# Design review: a minibinder against EthD

The target is the ethyl tert-butyl ether degradation protein EthD.

Target sequence: MAAICIMYPAGAFNLKYFLNNHMPLVQDTWGSEGLESWEAIQLSPGVPYMLQLVLKFEKMQQWDAASTGPNANKVFDDIANFCSVQPEIMRGTIRDSHRTTLKEKKIFGS

Starting binder sequence: NEAIEILKKALKYVDERGSIGISIEVEDIDGIPWYRIAVAGLGMSIPIPSSPEVDRLVNKYFELNRKGLWKSPEAVEILKELIRLVIEYVKENQ

Here is the predicted structure of the unmutated complex.
């Protein structure tokens, strides 16, 4: 499984637009092109990035086709609406993963 | 060569769009950094291994981009020089 880590540098960043407009556009554009899941991670202050977006594809070739395909500029053209700089992209292969059994969480009576 | 023709088209796009739709993607393969030049709409991404010259250009481009200068003449020329190095790499490794 491929993980595409998209890092948005620190600076002007419209998080509301990113979550409410950009990510639905990404899902609509690449959901049928092999995008299996994504996570948007708001990073702690003091690092050179505002947000890390992780896209997961079954195969790296699906990312290659999606990001160079005829619809990719719909996504890339939209970046200027929420971020003043271009993102930095890192390609990765997921070597291992594990989901730990969730602890029972007490909301009241704690 | 199909890759070379795509990269020549990418040179023309940079003057109009800067880095919009052109991605420099980073990957570590067995401790060796690689870069991949991906161009939206052209259906291909082209890899090149790290080297002192490629690393310098990539790092300088990222430095300018983080300052918001990705459309500047300096950033545009760096992207063009990177694409030219990828073209040379493809020719040498056919």
């Amino acid at each position: 499984m491929a993980a595409i880590c998209i890092m948005y540098p620190a600076g002007a960043f419209n998080l509301k637009y990113f979550l409410n407009n950009h990510m639905p556009l990404v899902q609509d554009t690449w959901g049928s092109e092999g995008l299996e899941s994504w996570e948007a991670i708001q990073l702690s202050p003091g690092v050179p990035y505002m947000l890390q977006l992780v896209l997961k594809f079954e195969k790296m070739q699906q990312w290659d086709a999606a990001s160079t395909g005829p619809n990719a500029n719909k996504v890339f053209d939209d970046i200027a609406n929420f971020c003043s700089v271009q993102p930095e992209i890192m390609r990765g292969t997921i070597r291992d993963s594990h989901r730990t059994t969730l602890k029972e969480k007490k909301i009241f009576g704690s | 060569n199909e890759a070379i023709e795509i990269l020549k088209k990418a040179l023309k796009y940079v003057d109009e769009r800067g880095s919009i739709g052109i991605s420099i993607e980073v990957e570590d393969i067995d401790g060796i950094p690689w870069y991949r030049i991906a161009v939206a709409g052209l259906g291909m991404s082209i890899p090149i291994p790290s080297s002192p010259e490629v690393d310098r250009l990539v790092n300088k481009y990222f430095e300018l981009n983080r300052k918001g200068l990705w459309k500047s003449p300096e950033a545009v020329e760096i992207l063009k020089e990177l694409i030219r190095l990828v073209i040379e790499y493809v020719k040498e490794n056919q």

All structures and outcomes described here are computed predictions, not measurements.

## 1. S23→L and V39→Q

S23→L with V39→Q is predicted to be unfavorable relative to the parent sequence, meaning the best design so far. Binder L23 packs against target F76 and I89, which serine only grazes, while Q39 barely reaches the target and binder R17 loses its hydrogen bond to target N73. Either strand replacement could be responsible, and neither is kept.

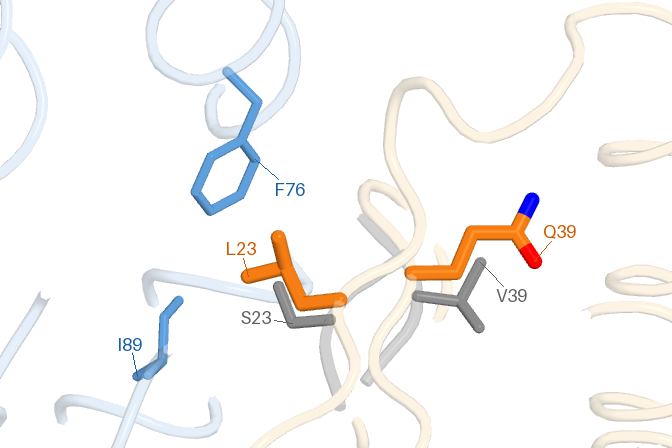
S23→L and V39→Q beside target F76 and I89, with old side chains gray, new ones orange and target residues blue. Each close-up shows one of several predicted models, with close polar atoms joined by dashes; the discussion ignores those that don't recur across predictions.

## 2. I20→H and N65→P

The expected effect of I20→H with N65→P on affinity is strongly detrimental. In the parent sequence, I20 rests against target D77, and helical N65 hydrogen-bonds to the backbone of target Q86. The variant cannot be placed reliably and is dropped. Proline lacks the side-chain amide and may distort the helix, though histidine could also contribute.

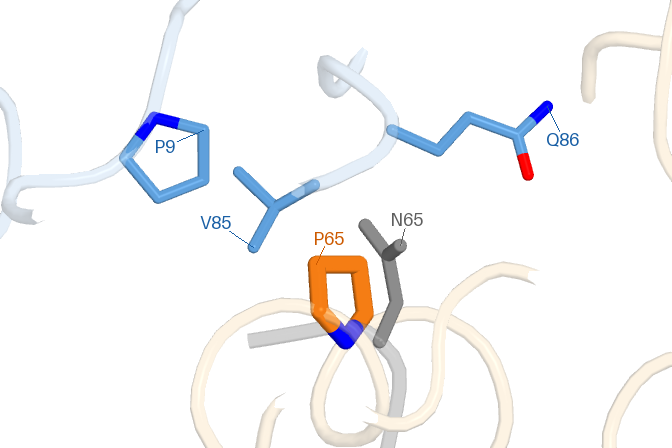
N65→P with target P9, V85 and Q86.

## 3. A38→L and F62→D

A38→L with F62→D strongly disfavors predicted binding, so the parent sequence stands. Binder A38 originally brushes target T68, and F62 lies against target E88. No dependable complex emerges for the variant. Aspartate may repel E88, or the larger leucine may crowd its surroundings.

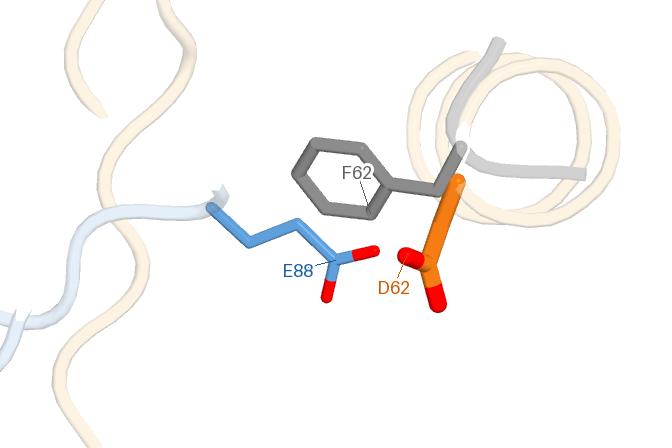
F62→D overlaid on the parent pose, near target E88.

## 4. V26→D and L42→I

My guess from the model is that V26→D with L42→I greatly weakens binding. Both original residues make backbone-to-backbone hydrogen bonds: strand residue V26 with target I89 and R91, and loop residue L42 with target T68. The variant's placement is uncertain, and it is discarded. Aspartate, a poor strand former, or the β-branched isoleucine might upset that backbone geometry.

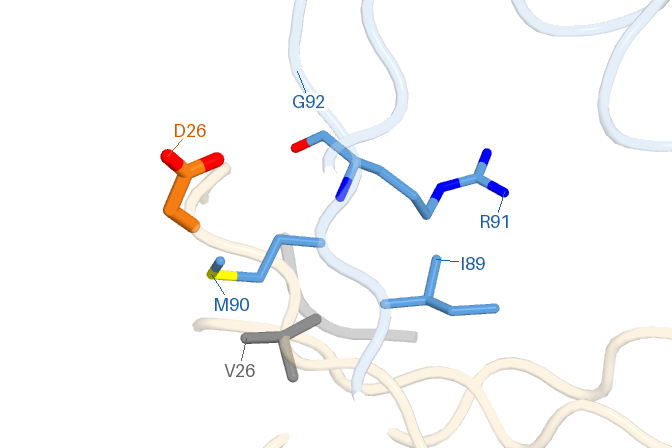
V26→D overlaid on the parent pose, alongside target I89, M90 and R91.

## 5. R17→E and R66→Y

The variant with R17→E and R66→Y shows sharply reduced predicted binding and is set aside. In the parent sequence, R17 and R66 form salt bridges with target D77 and E88, and hydrogen bonds with target N73 and Y49, respectively. The variant has no trustworthy pose, plausibly because both replacements remove positive charge facing acidic residues.

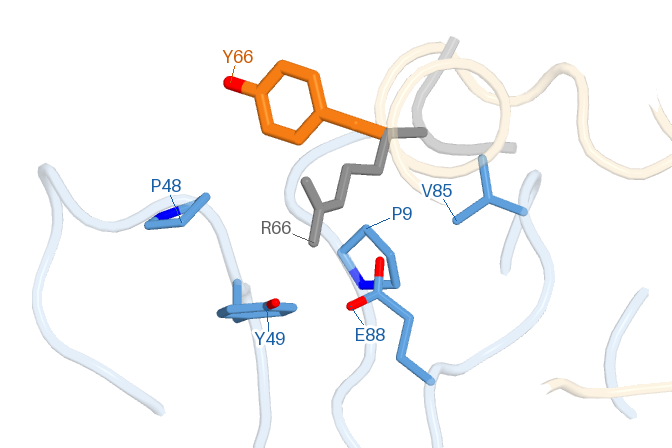
R66→Y overlaid on the parent pose, with target P9, Y49 and E88.

## 6. V39→M and G43→K

For EthD binding, V39→M with G43→K is modelled as unfavorable. Binder M39 only skims target S67 and T68, as valine does, and K43 preserves the loop's backbone bond to T68. Neighboring binder M44 loses its bond to T68, suggesting a local shift. Neither replacement is kept.

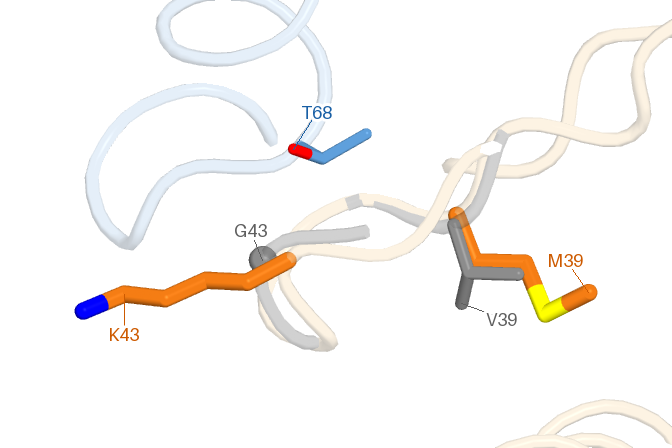
G43→K and V39→M near target T68.

## 7. R17→N

The predicted effect of R17→N on affinity is strongly detrimental. From the binder's first helix, arginine hydrogen-bonds to target N73 and pairs with target D77, whereas asparagine holds no lasting contact. Binder E25 also stops packing against target R91. Reach and positive charge probably both matter, and R17 stays.

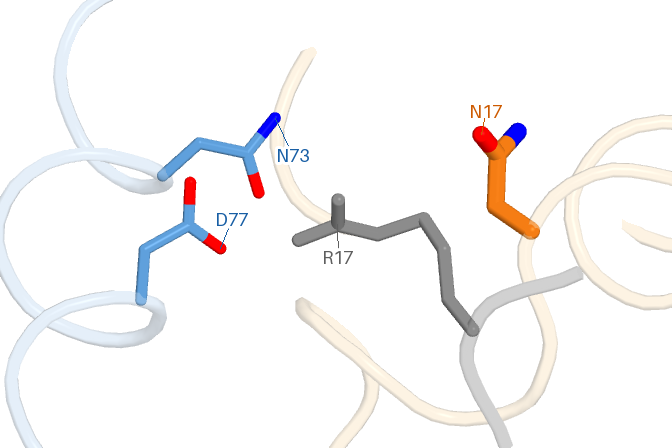
R17→N with target N73 and D77.

## 8. E25→Q and M44→L

E25→Q with M44→L, both in binder strands, favors predicted binding, and the pair enters the parent sequence. Q25 retains the hydrogen bond to target W63 and trades a salt bridge with target R91 for a hydrogen bond. It also removes a negative charge near target D64, which may explain the gain. Binder L44 loses methionine's backbone bond to target T68, and its own effect is unresolved.

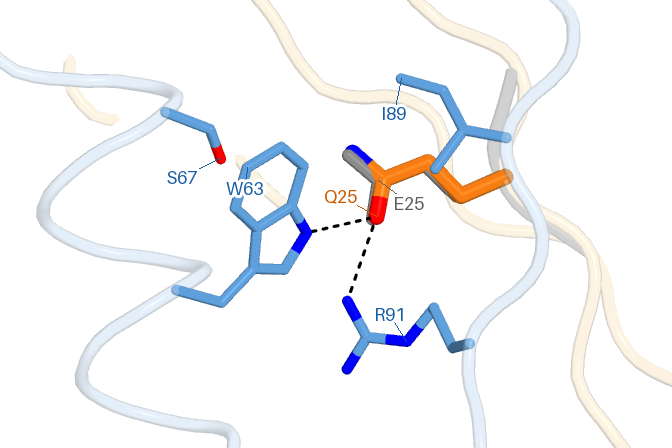
E25→Q among target W63, I89 and R91.

## 9. Y13→K and G68→F

I expect Y13→K with G68→F to weaken binding. Binder K13 hydrogen-bonds to target N73 as tyrosine does, and loop residue F68 adds packing against target S84 and V85. These contacts do not explain the decline, although losing a flexible glycine could strain the loop. The parent sequence is unchanged.

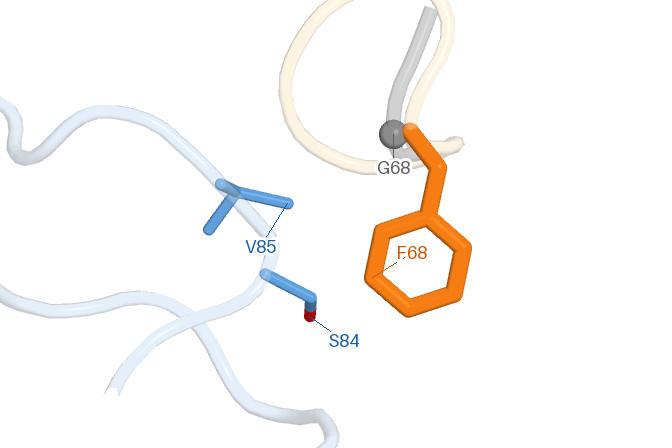
G68→F beside target S84 and V85.

## 10. F62→R

The F62→R variant shows improved predicted binding and becomes the parent sequence. Both side chains lean on target E88 from the binder's second helix, and binder I20 gains packing against target D77. No salt bridge appears at position 62, but a positive charge plausibly suits its acidic neighbor.

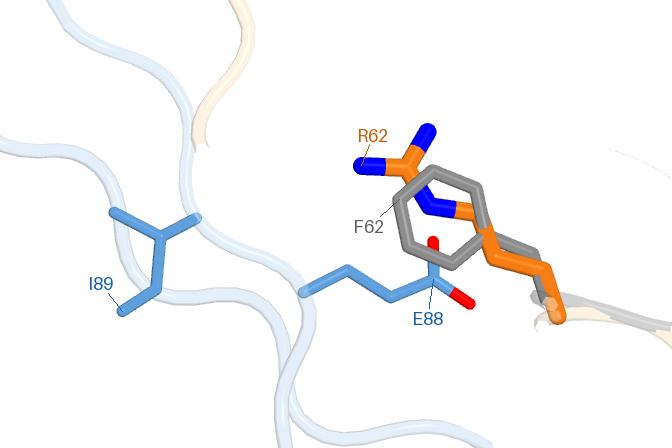
F62→R with target E88 and I89.

## 11. R62→E

Against EthD, R62→E is predicted to be highly unfavorable. Arginine sits against target E88, while the glutamate variant finds no convincing binding position. Repulsion is the likely cause, consistent with the aspartate in design 3. R62 is retained.

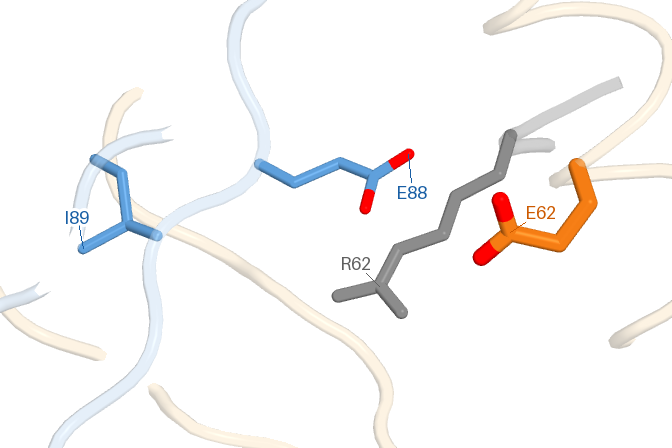
R62→E with target E88 and I89.

## 12. A40→E and Y61→R

The computed effect of A40→E with Y61→R on affinity is strongly detrimental, and both are dropped. Binder A40 nestles against target A72 and F76. Glutamate loses the F76 contact and brings negative charge near target D77, while binder R17 loses its bonds to N73 and D77, and I20 its packing. Position 61 only grazes target Q86 either way, so E40 is the likelier cause, though it is not tested alone.

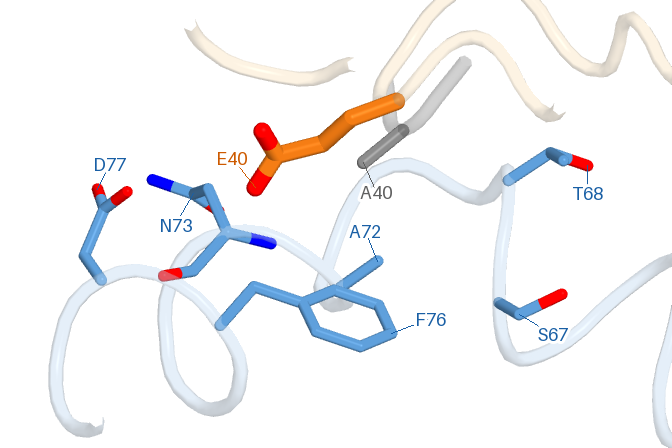
A40→E among target A72, N73, F76 and D77.

## 13. S23→T, V39→A, P47→A and V76→I

Together, S23→T, V39→A, P47→A and V76→I in the binder favor predicted binding, and all carry forward. With its extra methyl group, T23 packs against target F76 and I89, and threonine generally suits a strand. Binder A39 remains marginal, but adjacent A40 gains a backbone hydrogen bond to target N73. Binder positions 47 and 76 make no persistent target contact. No single replacement can take the credit.

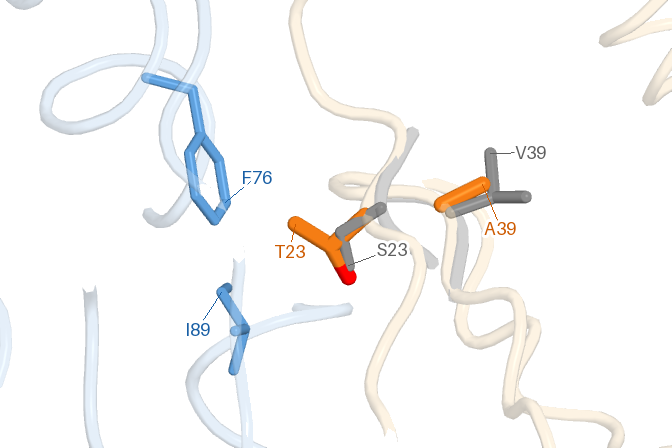
S23→T and V39→A with target F76 and I89.

## 14. R17→K, I32→V, P33→R and S45→A

My expectation is that R17→K, I32→V, P33→R and S45→A together weaken binding. Lysine loses arginine's bonds to target N73 and D77. Binder Y13 and A40 also lose hydrogen bonds to N73, as does Q25 to target R91. The other replaced positions have little or no target contact, which points tentatively to K17. None is adopted.

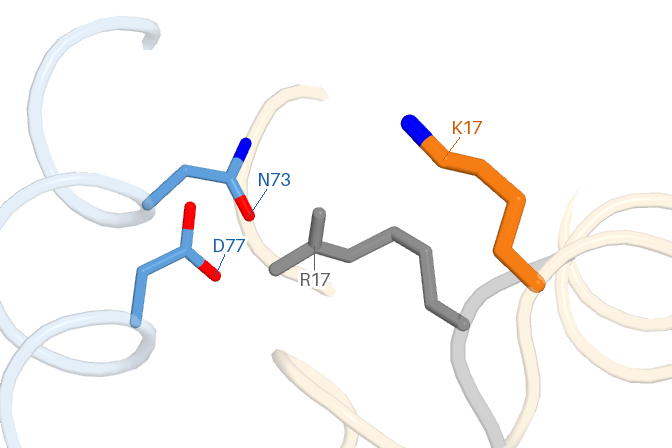
R17→K with target N73 and D77.

## 15. T23→F and R36→D

The variant with T23→F and R36→D shows greatly reduced binding in the model and is dropped. Binder F23 reaches target S67 as well as F76 and I89. Binder D36 turns a like-charge approach to target R91 into a salt bridge, but sits near acidic target D64. Binder Q25 and A40 lose their hydrogen bonds to target R91 and N73, so bulk or repulsion may outweigh the added contacts.

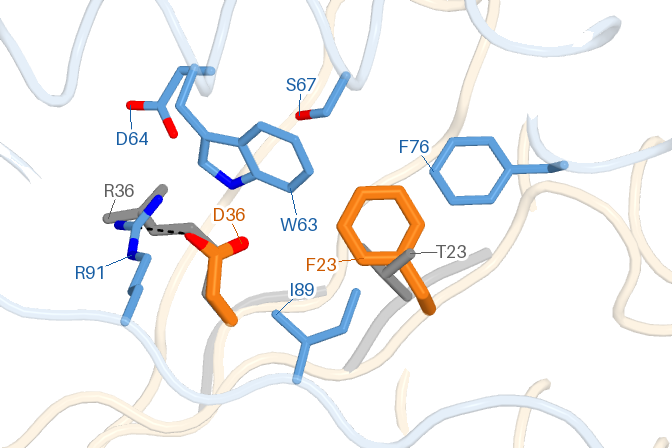
T23→F and R36→D among target D64, S67, F76, I89 and R91.

## 16. L44→Q and R62→L

L44→Q with R62→L is computed to be unfavorable for binding. Binder position 44 stays in glancing contact with target T68. L62 still lies against target E88 but lacks the complementary charge, a possible cost alongside the lost bond from binder A40 to target N73. The parent sequence stands.

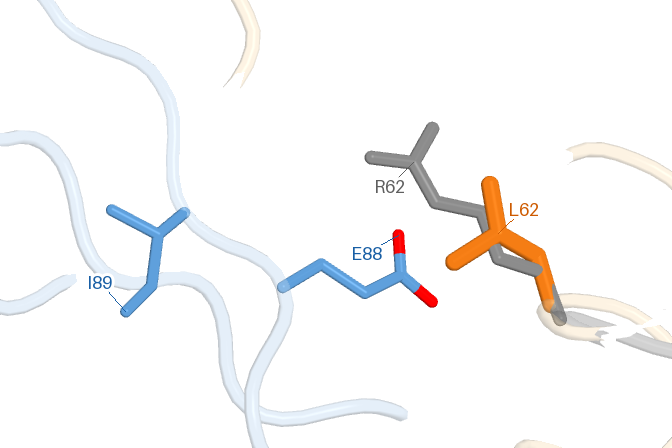
R62→L with target E88 and I89.

## 17. S19→G and I20→T

The expected effect of S19→G with I20→T on affinity is beneficial, and both join the parent sequence. In this binder loop, G19 gives up a faint contact with target Q86, while T20 keeps the packing against target D77 and adds target F76. Glycine's flexibility or threonine's smaller, more polar side chain may help the loop settle.

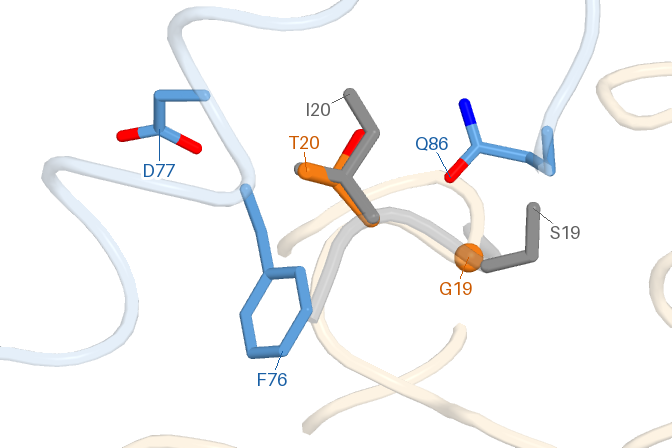
I20→T and S19→G with target F76, D77 and Q86.

## 18. R17→K and Q25→E

R17→K with Q25→E strongly disfavors predicted binding, and neither is kept. Here binder K17 retains the bonds to target N73 and D77 but loses arginine's packing against N73, and binder T20 no longer packs against target F76. Binder E25 regains a salt bridge with target R91. The direction agrees with designs 8 and 14, but these modest contact changes do not explain the size of the loss.

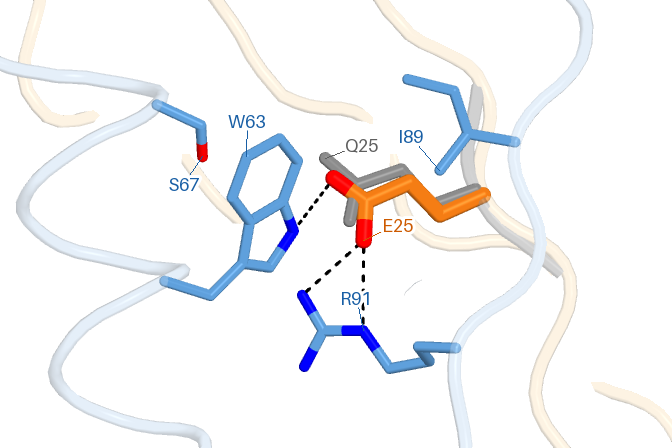
Q25→E among target W63, I89 and R91.

## What EthD wants from a binder

Design 17 is the best overall, with a confidently modelled interface and far better predicted binding than the start. It carries S19→G, I20→T, S23→T, E25→Q, V39→A, M44→L, P47→A, F62→R and V76→I.

Final binder sequence: NEAIEILKKALKYVDERGGTGITIQVEDIDGIPWYRIAAAGLGLSIAIPSSPEVDRLVNKYRELNRKGLWKSPEAIEILKELIRLVIEYVKENQ

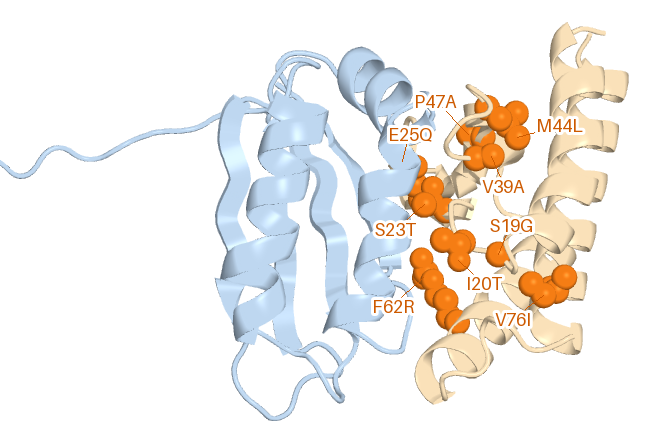
The final complex, with the target pale blue, the binder pale orange and side chains that differ from the start as orange spheres.

The predictions favor a binder anchored by backbone hydrogen bonds, from V26 to target I89 and R91 and from loop residues 41–43 to target T68 and G69. They favor arginine at binder position 17, facing target N73 and D77, and at 62 and 66, facing target E88. Single replacements support 17 and 62 directly, while the other preferences are inferred from combined changes and retained contacts.

Around target F76, the favored binder residues are compact: threonine at 20 and 23 and alanine at 40, with another alanine beside it at 39. Neutral Q25 suits target W63 and R91, while binder Y13, N65 and W70 supply hydrogen bonds to target N73, Q86 and S84, respectively.

The predictions argue against acidic side chains at binder positions 17, 25, 26, 40 and 62, bulky ones at 23 and 39, and proline at 65. Extra packing or a new salt bridge does not by itself signal better predicted binding, especially when existing hydrogen bonds to target N73 are lost.